Nanobody designs against the bacterial mRNA interferase YafQ

Target, YafQ: MLTPVYTRQFERDTKRMKKRGKNLDKLKIIIRSIVSEEPLDAIHRDHKLIGNWKGRRECHIETDWLLIYMVESDRVVFERTGTHSDLFQL

Starting nanobody: EVQLVESGGGLVKPGGSLRLSCAASGFTFSDYQMAWFRQAPGKEREFVSAIFTFGLTLYADSVKGRFTISRDNAKNSLYLQMNSLRAEDTAVYYCARRDYEYEGGEPVEKDYWGQGTLVTVSS

Predicted structure:
Amino acid sequence: MLTPVYTRQFERDTKRMKKRGKNLDKLKIIIRSIVSEEPLDAIHRDHKLIGNWKGRRECHIETDWLLIYMVESDRVVFERTGTHSDLFQL
Amino acid sequence: EVQLVESGGGLVKPGGSLRLSCAASGFTFSDYQMAWFRQAPGKEREFVSAIFTFGLTLYADSVKGRFTISRDNAKNSLYLQMNSLRAEDTAVYYCARRDYEYEGGEPVEKDYWGQGTLVTVSS
């Protein structure tokens, strides 16, 4: 089991997704699996990120709803959530 | 100044119950995740439970089904209901606010802890 931590930006991101009508229960299920160190279903396409995001992982809550997180020693940092446009647009 | 003050600890027999409270001040309580940690004598401080602003609650495997975290944002208070207590639950229990931020691409962890409340589970 990993100790969960999330960033202040992650908190703001979840509020934004709730205002857009997203079902936060889907996010909660994935967070519980990650914290419990249980494998995510393949449909969530969990994978490592590269480049500017090196060290982080990404998975899909929905096709265009992402969760970015980083696993350290015995903790997990939930860094960002949102659409591809929210997270990667310059 | 962030202040966290725990109360409700005490001596209880195995199988008993206790309810811990944490009074928070110096910040907008409803905007922050909160957690309980514990430290037994000679052990490292370990995670017990967390409650997030969007309603997610998480528990260490050792306490699942026995402990319940809750919060009352109007009273700036965090709670831990502990049922079916065991000798292994004996520890000092800490209320915590843990922030994790990136500044210039560098992670910064800010931890705020109370002074703790002692829970002793003994026959």

The site spans YafQ's N-terminal strand (T3 to T7), neighbouring strands carrying R56, R75, V77 and E79, and a helical face that includes F10, L24, K28 and I31. The nanobody places CDR1 near target Y6 and R8, CDR2 against the helices, CDR3 over the strands, and framework residues at the target's N-terminus. Numbering is sequential along each chain rather than by an antibody scheme, and every replacement is in the nanobody. All structures and changes in binding are computed predictions, not measurements.

Q33Y replaces a CDR1 glutamine that rests against target Y6 and hydrogen-bonds to its backbone. The design scores far below the parent sequence, here the starting nanobody, and yields no reliable model of the complex. There may be too little room beside the strand for an aromatic ring.

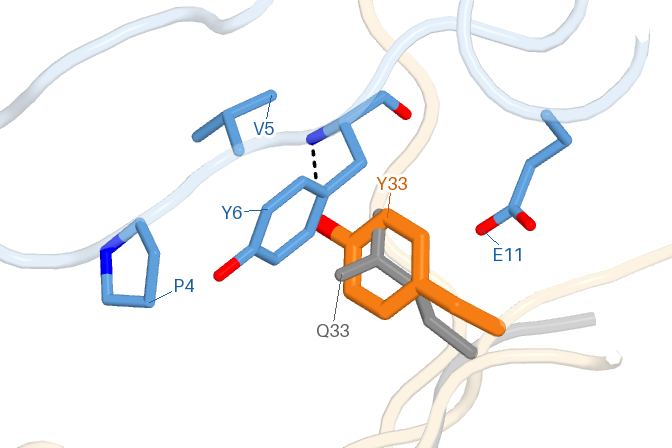
Q33Y near target P4, V5, Y6 and E11, with the old side chain gray, the new one orange and target residues blue. Dashes in these pictures mark polar contacts in a single prediction; only those that persist from model to model count as bonds in the text.

Y100N changes a CDR3 tyrosine that lies on target V5, R75 and V77 and hydrogen-bonds to E72. It underperforms the parent sequence in silico. Asparagine touches only target T7, and binder Q33 loses its hydrogen bond to the Y6 backbone. A small polar side chain probably covers the valine patch poorly.

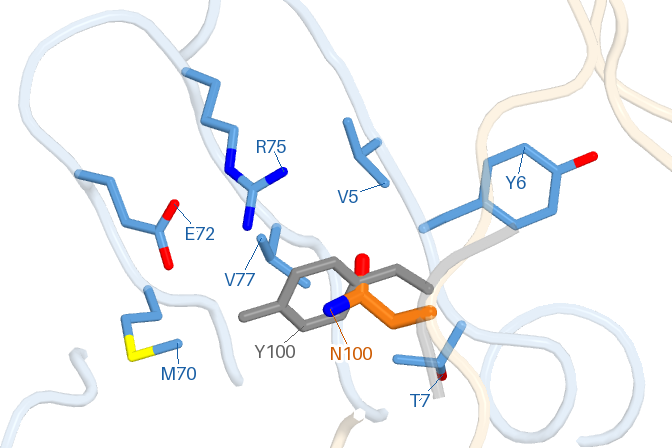
Y100N among target V5, T7, E72, R75 and V77.

L58W+Y100I alters the same tyrosine along with a CDR2 leucine that touches target P4 and R32. The pair scores far below the parent sequence, with no dependable placement on YafQ. Either the bulk of tryptophan or the branching of isoleucine near the backbone could be responsible.

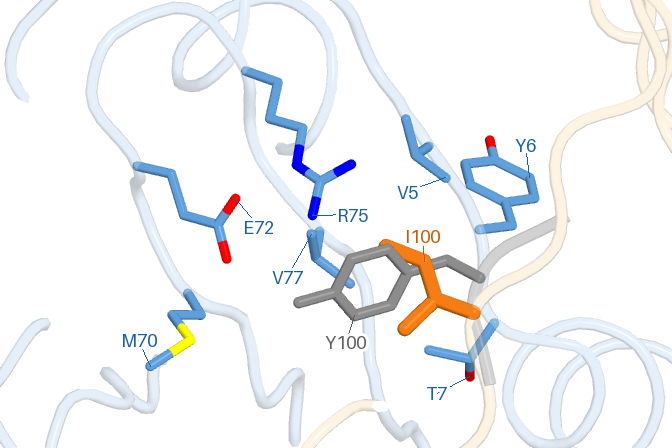
Y100I beside target V5, T7, R75 and V77.

D99V+E109D changes two CDR3 acids: D99 has no steady target contact, while E109 forms a salt bridge with target R75. This design scores far above the parent sequence and takes its place. V99 packs against target R8, and D109 keeps the salt bridge. Binder Y100 gains a backbone-to-backbone hydrogen bond with target Y6 and binder F52 reaches target I31, although Q33 loses its bond to the Y6 backbone. Valine may help the loop lie along the target strand, but this design alone cannot separate the two replacements.

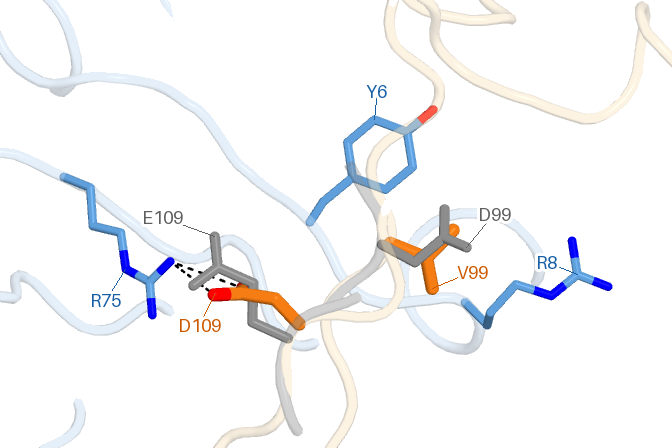
D99V+E109D with target Y6, R8 and R75.

F54W+G55D acts on CDR2. Binder F54 sits among target F10, T14, L24, L27 and K28, with a backbone hydrogen bond to K28, which G55 only grazes. The result falls below the parent sequence in score. W54 hydrogen-bonds to target E11 and reaches I31 but loses F10 and the bond to K28, while D55 stays peripheral. Nearby, binder F52 loses target I31 and binder L58 trades target R32 for I31, suggesting that the loop shifts to accommodate the pair.

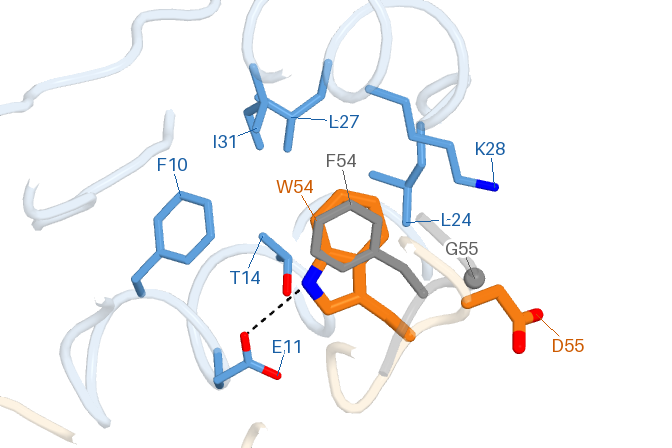
F54W+G55D against target F10, E11, T14, L24 and K28.

Y100L replaces the tyrosine that now touches target T7, R75 and V77, hydrogen-bonds to E72 and pairs with the Y6 backbone. It outperforms the parent sequence in silico and is carried forward. Leucine covers target V5, T7 and V77 and makes backbone hydrogen bonds with both Y6 and R8, while binder V99 gains contact with T7. A compact nonpolar side chain seems to let the backbones pair more fully, outweighing the lost bond to E72.

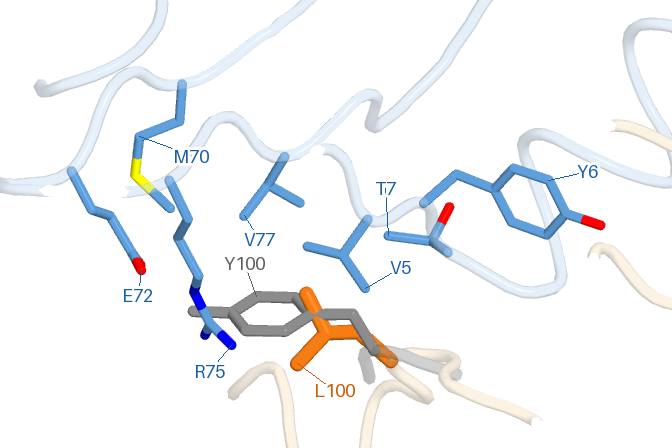
Y100L among target V5, Y6, T7 and V77.

F54S+Y59F replaces the phenylalanine lodged between the target's helices and a tyrosine that only brushes target M1. The design scores far below the parent sequence, and no convincing complex emerges. Serine cannot fill the space of a phenyl ring, which is a plausible cause, though Y59F may contribute.

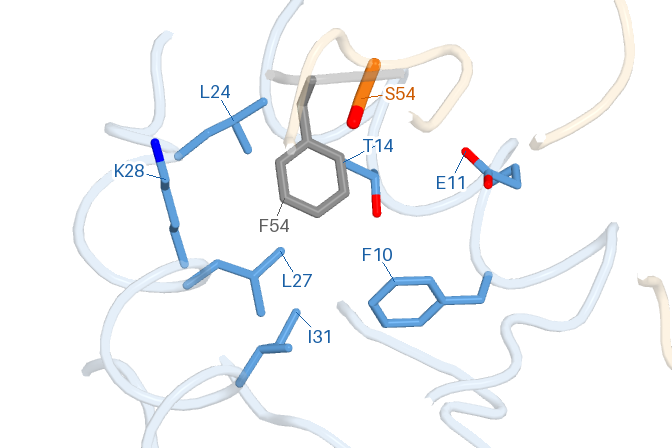
F54S facing target F10, T14, L24, L27 and I31.

L100F exchanges the leucine on target V5, T7 and V77 for an aromatic residue. In silico, it underperforms the parent sequence. Phenylalanine reaches target M70 and R75 but gives up V5 and the backbone bond to R8. As with tyrosine, the ring appears to hold part of the loop away from the strand.

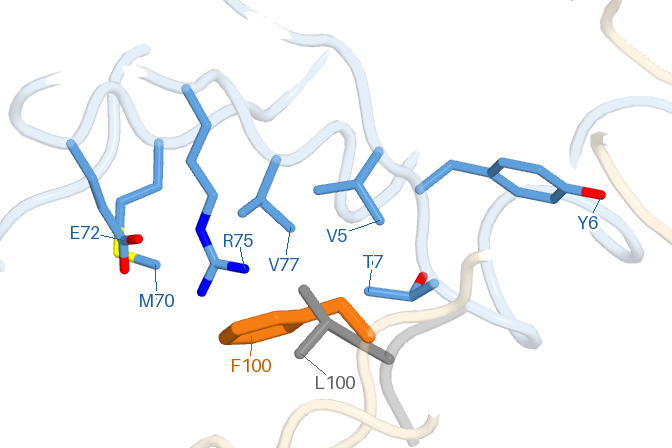
L100F near target V5, T7, M70, R75 and V77.

F54W+L56E enlarges the ring between the helices and puts an acid in place of the leucine lying across target K28, I31 and R32. It scores far below the parent sequence and cannot be placed with confidence. Although glutamate complements the nearby charges, it may be a poor cover for I31 and the hydrocarbon stems of K28 and R32. The tryptophan may add its own cost.

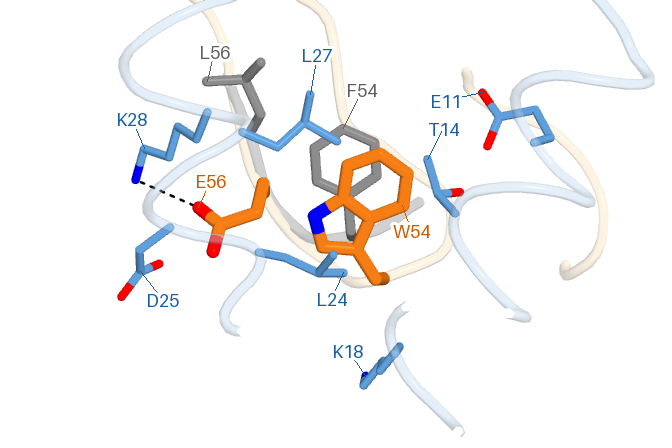
F54W+L56E with target E11, T14, L24, L27 and K28.

Y59R+L100F changes the tyrosine at the edge of target M1 and the leucine on target V5, T7 and V77. The combination underperforms the parent sequence in silico by a wide margin. R59 hardly meets the target, and F100 lies on target M70, R75 and V77 without the backbone bond to R8. Neither it nor binder V99 now touches T7. The drop exceeds that of L100F alone, implying a penalty from arginine that its own contacts do not explain.

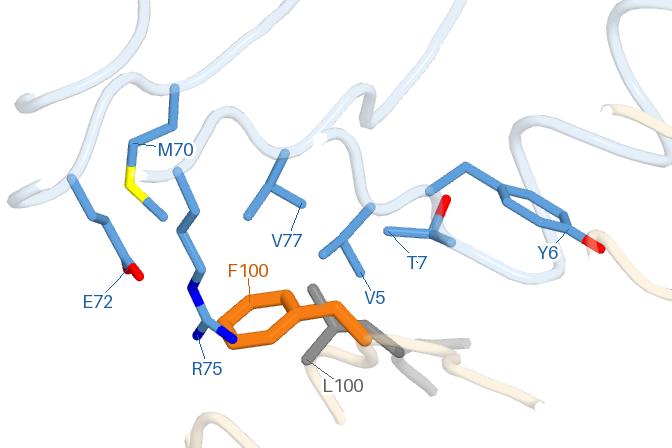
L100F, from Y59R+L100F, beside target T7, M70, R75 and V77.

D109E lengthens the acid paired with target R75. The design scores level with the parent sequence, which is retained. Either acid makes the salt bridge, which suggests that D99V supplies most of the earlier gain from D99V+E109D.

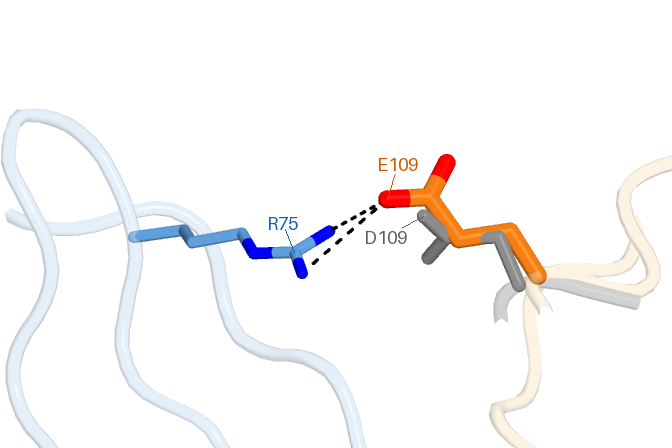
D109E beside target R75.

Q33I+Y102R replaces the glutamine on target Y6 and a CDR3 tyrosine that touches target T7 and hydrogen-bonds to E79. It scores about the same as the parent sequence and is not kept. I33 holds the Y6 contacts and adds target E11. R102 forms a salt bridge with target E79 but sits near the like charge of R56, and binder L100 loses its backbone bond to target R8. Gains and losses may cancel.

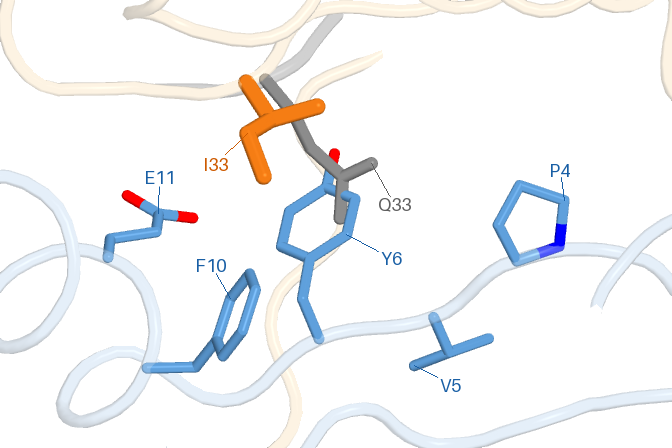
Q33I near target P4, Y6, F10 and E11.

Q33F+L56S changes that glutamine on target Y6 together with the leucine over target K28, I31 and R32. Its score lands far below the parent sequence, with no trustworthy bound arrangement. Crowding at binder position 33 would echo Q33Y, and serine would remove nonpolar cover from the helix, so both may count.

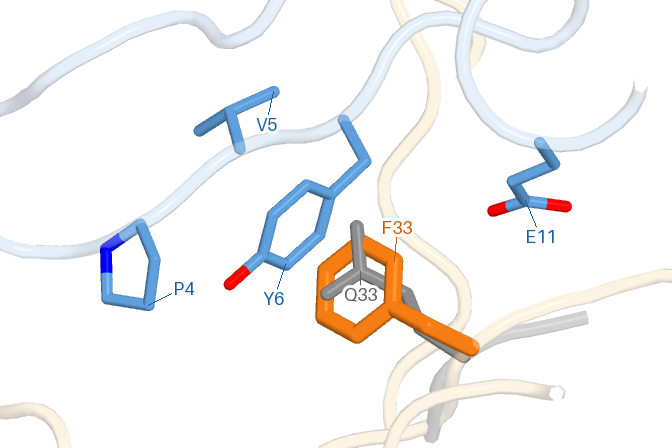
Q33F beside target P4, V5, Y6 and E11.

Q33A trims the glutamine, which touches target Y6 and bonds to it through its own backbone, to a methyl group. The design scores above the parent sequence and succeeds it. Alanine preserves both interactions, although binder F52 loses contact with target P4. No new contact explains the gain; a small residue may simply fit this space with less strain.

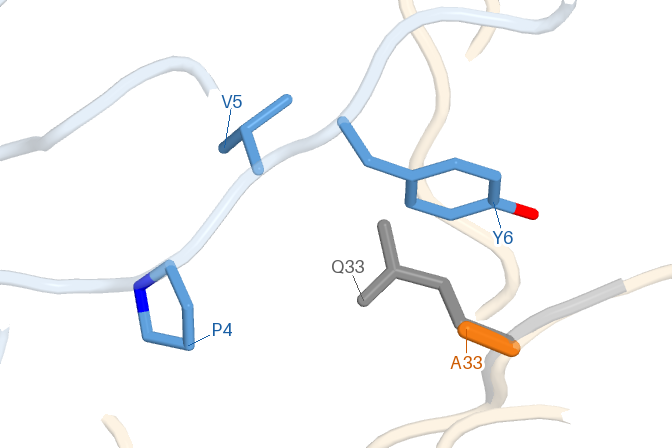
Q33A next to target P4, V5 and Y6.

Y102H puts a smaller ring in place of the tyrosine that touches target T7 and hydrogen-bonds to E79. The score is essentially unchanged, and the parent sequence stays. Histidine only skims target T7, R56 and E79, so the tyrosine's contacts probably add little to predicted binding.

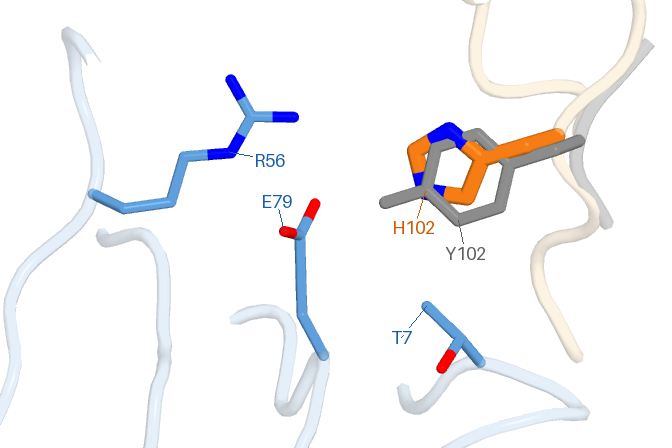
Y102H with target T7, R56 and E79.

P107L+D109E replaces a CDR3 proline that has no steady target contact and the aspartate paired with target R75. This design outperforms the parent sequence in silico and is adopted. L107 settles against target T7 and E79, while E109 maintains the salt bridge. Since D109E alone makes no clear difference in an earlier background, leucine is the likelier source of the gain.

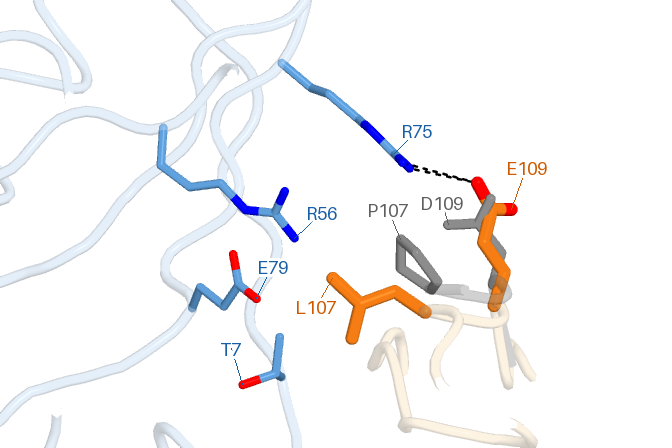
P107L+D109E near target T7, R56, R75 and E79.

F52M+L56D changes two CDR2 residues, the phenylalanine on target Y6 and the leucine on target K28, I31 and R32. It scores far below the parent sequence. M52 still touches Y6, and D56 forms salt bridges with K28 and R32 but leaves I31. Binder A33 loses its bond to target Y6, and binder T53 and F54 lose target E11 and F10, respectively. The new charge pairs apparently cannot make up for the disturbed packing, though either replacement could cause it.

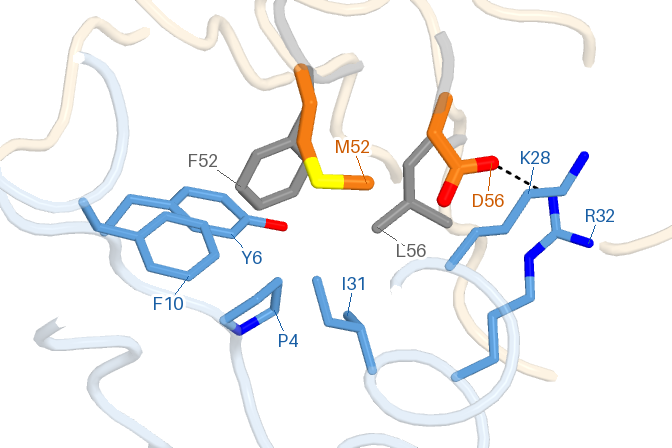
F52M+L56D with target Y6, K28, I31 and R32.

F54N+V99D puts polar residues in place of the phenylalanine between the helices and the valine along target Y6, T7 and R8. The design greatly underperforms the parent sequence in silico, and the nanobody sits differently on YafQ. N54 has no steady contact, and D99 instead touches and hydrogen-bonds to target N52. Removing nonpolar contacts from both loops probably undoes the original arrangement.

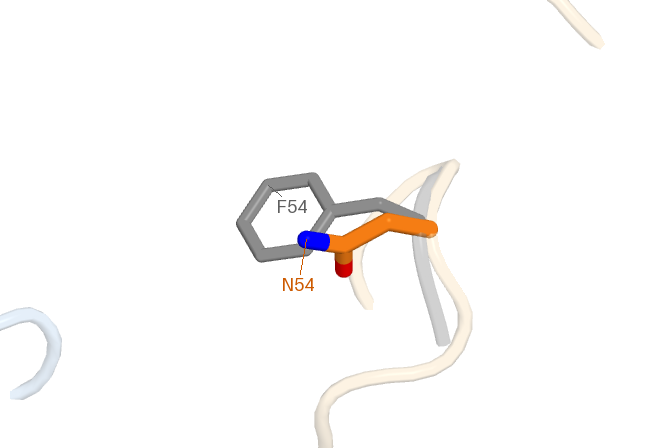
F54N with the old binder laid onto the new pose, where no target residue is close enough to be drawn.

The best design overall is the one produced by P107L+D109E. It differs from the start by Q33A+D99V+Y100L+P107L, with position 109 back at glutamate. It scores far above the starting nanobody, and its interface is predicted with confidence.

Final nanobody: EVQLVESGGGLVKPGGSLRLSCAASGFTFSDYAMAWFRQAPGKEREFVSAIFTFGLTLYADSVKGRFTISRDNAKNSLYLQMNSLRAEDTAVYYCARRVLEYEGGELVEKDYWGQGTLVTVSS

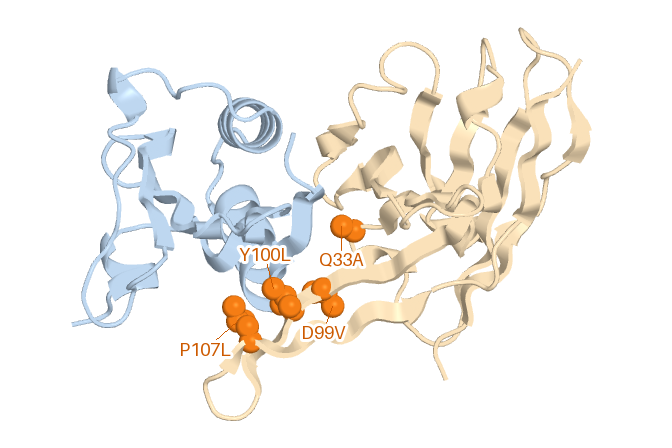
The final complex, with YafQ pale blue, the nanobody pale orange and the side chains that differ from the start as orange spheres.

The predictions favor a binder that pairs its CDR3 backbone with YafQ's Y6 and R8 and surrounds that pairing with aliphatic side chains. That means valine at 99, leucine at 100 over target V5, T7 and V77, and leucine at 107 against target T7 and E79. At 100, aromatic rings do less well than leucine, and asparagine does poorly. Position 33, close against target Y6, does best as alanine, and both designs with a ring there fall far behind.

On the helical face, the predictions favor keeping binder F54 among target F10, L24, L27 and I31, and binder L56 across target K28, I31 and R32. Every design that alters either scores lower, even one with new salt bridges, although each carries a second replacement. Either acid at binder 109 serves target R75, and position 102 appears tolerant. The changes to avoid are extra bulk beside the target's N-terminal strand and polar or charged residues in place of the nonpolar ones at 54, 56, 99 and 100.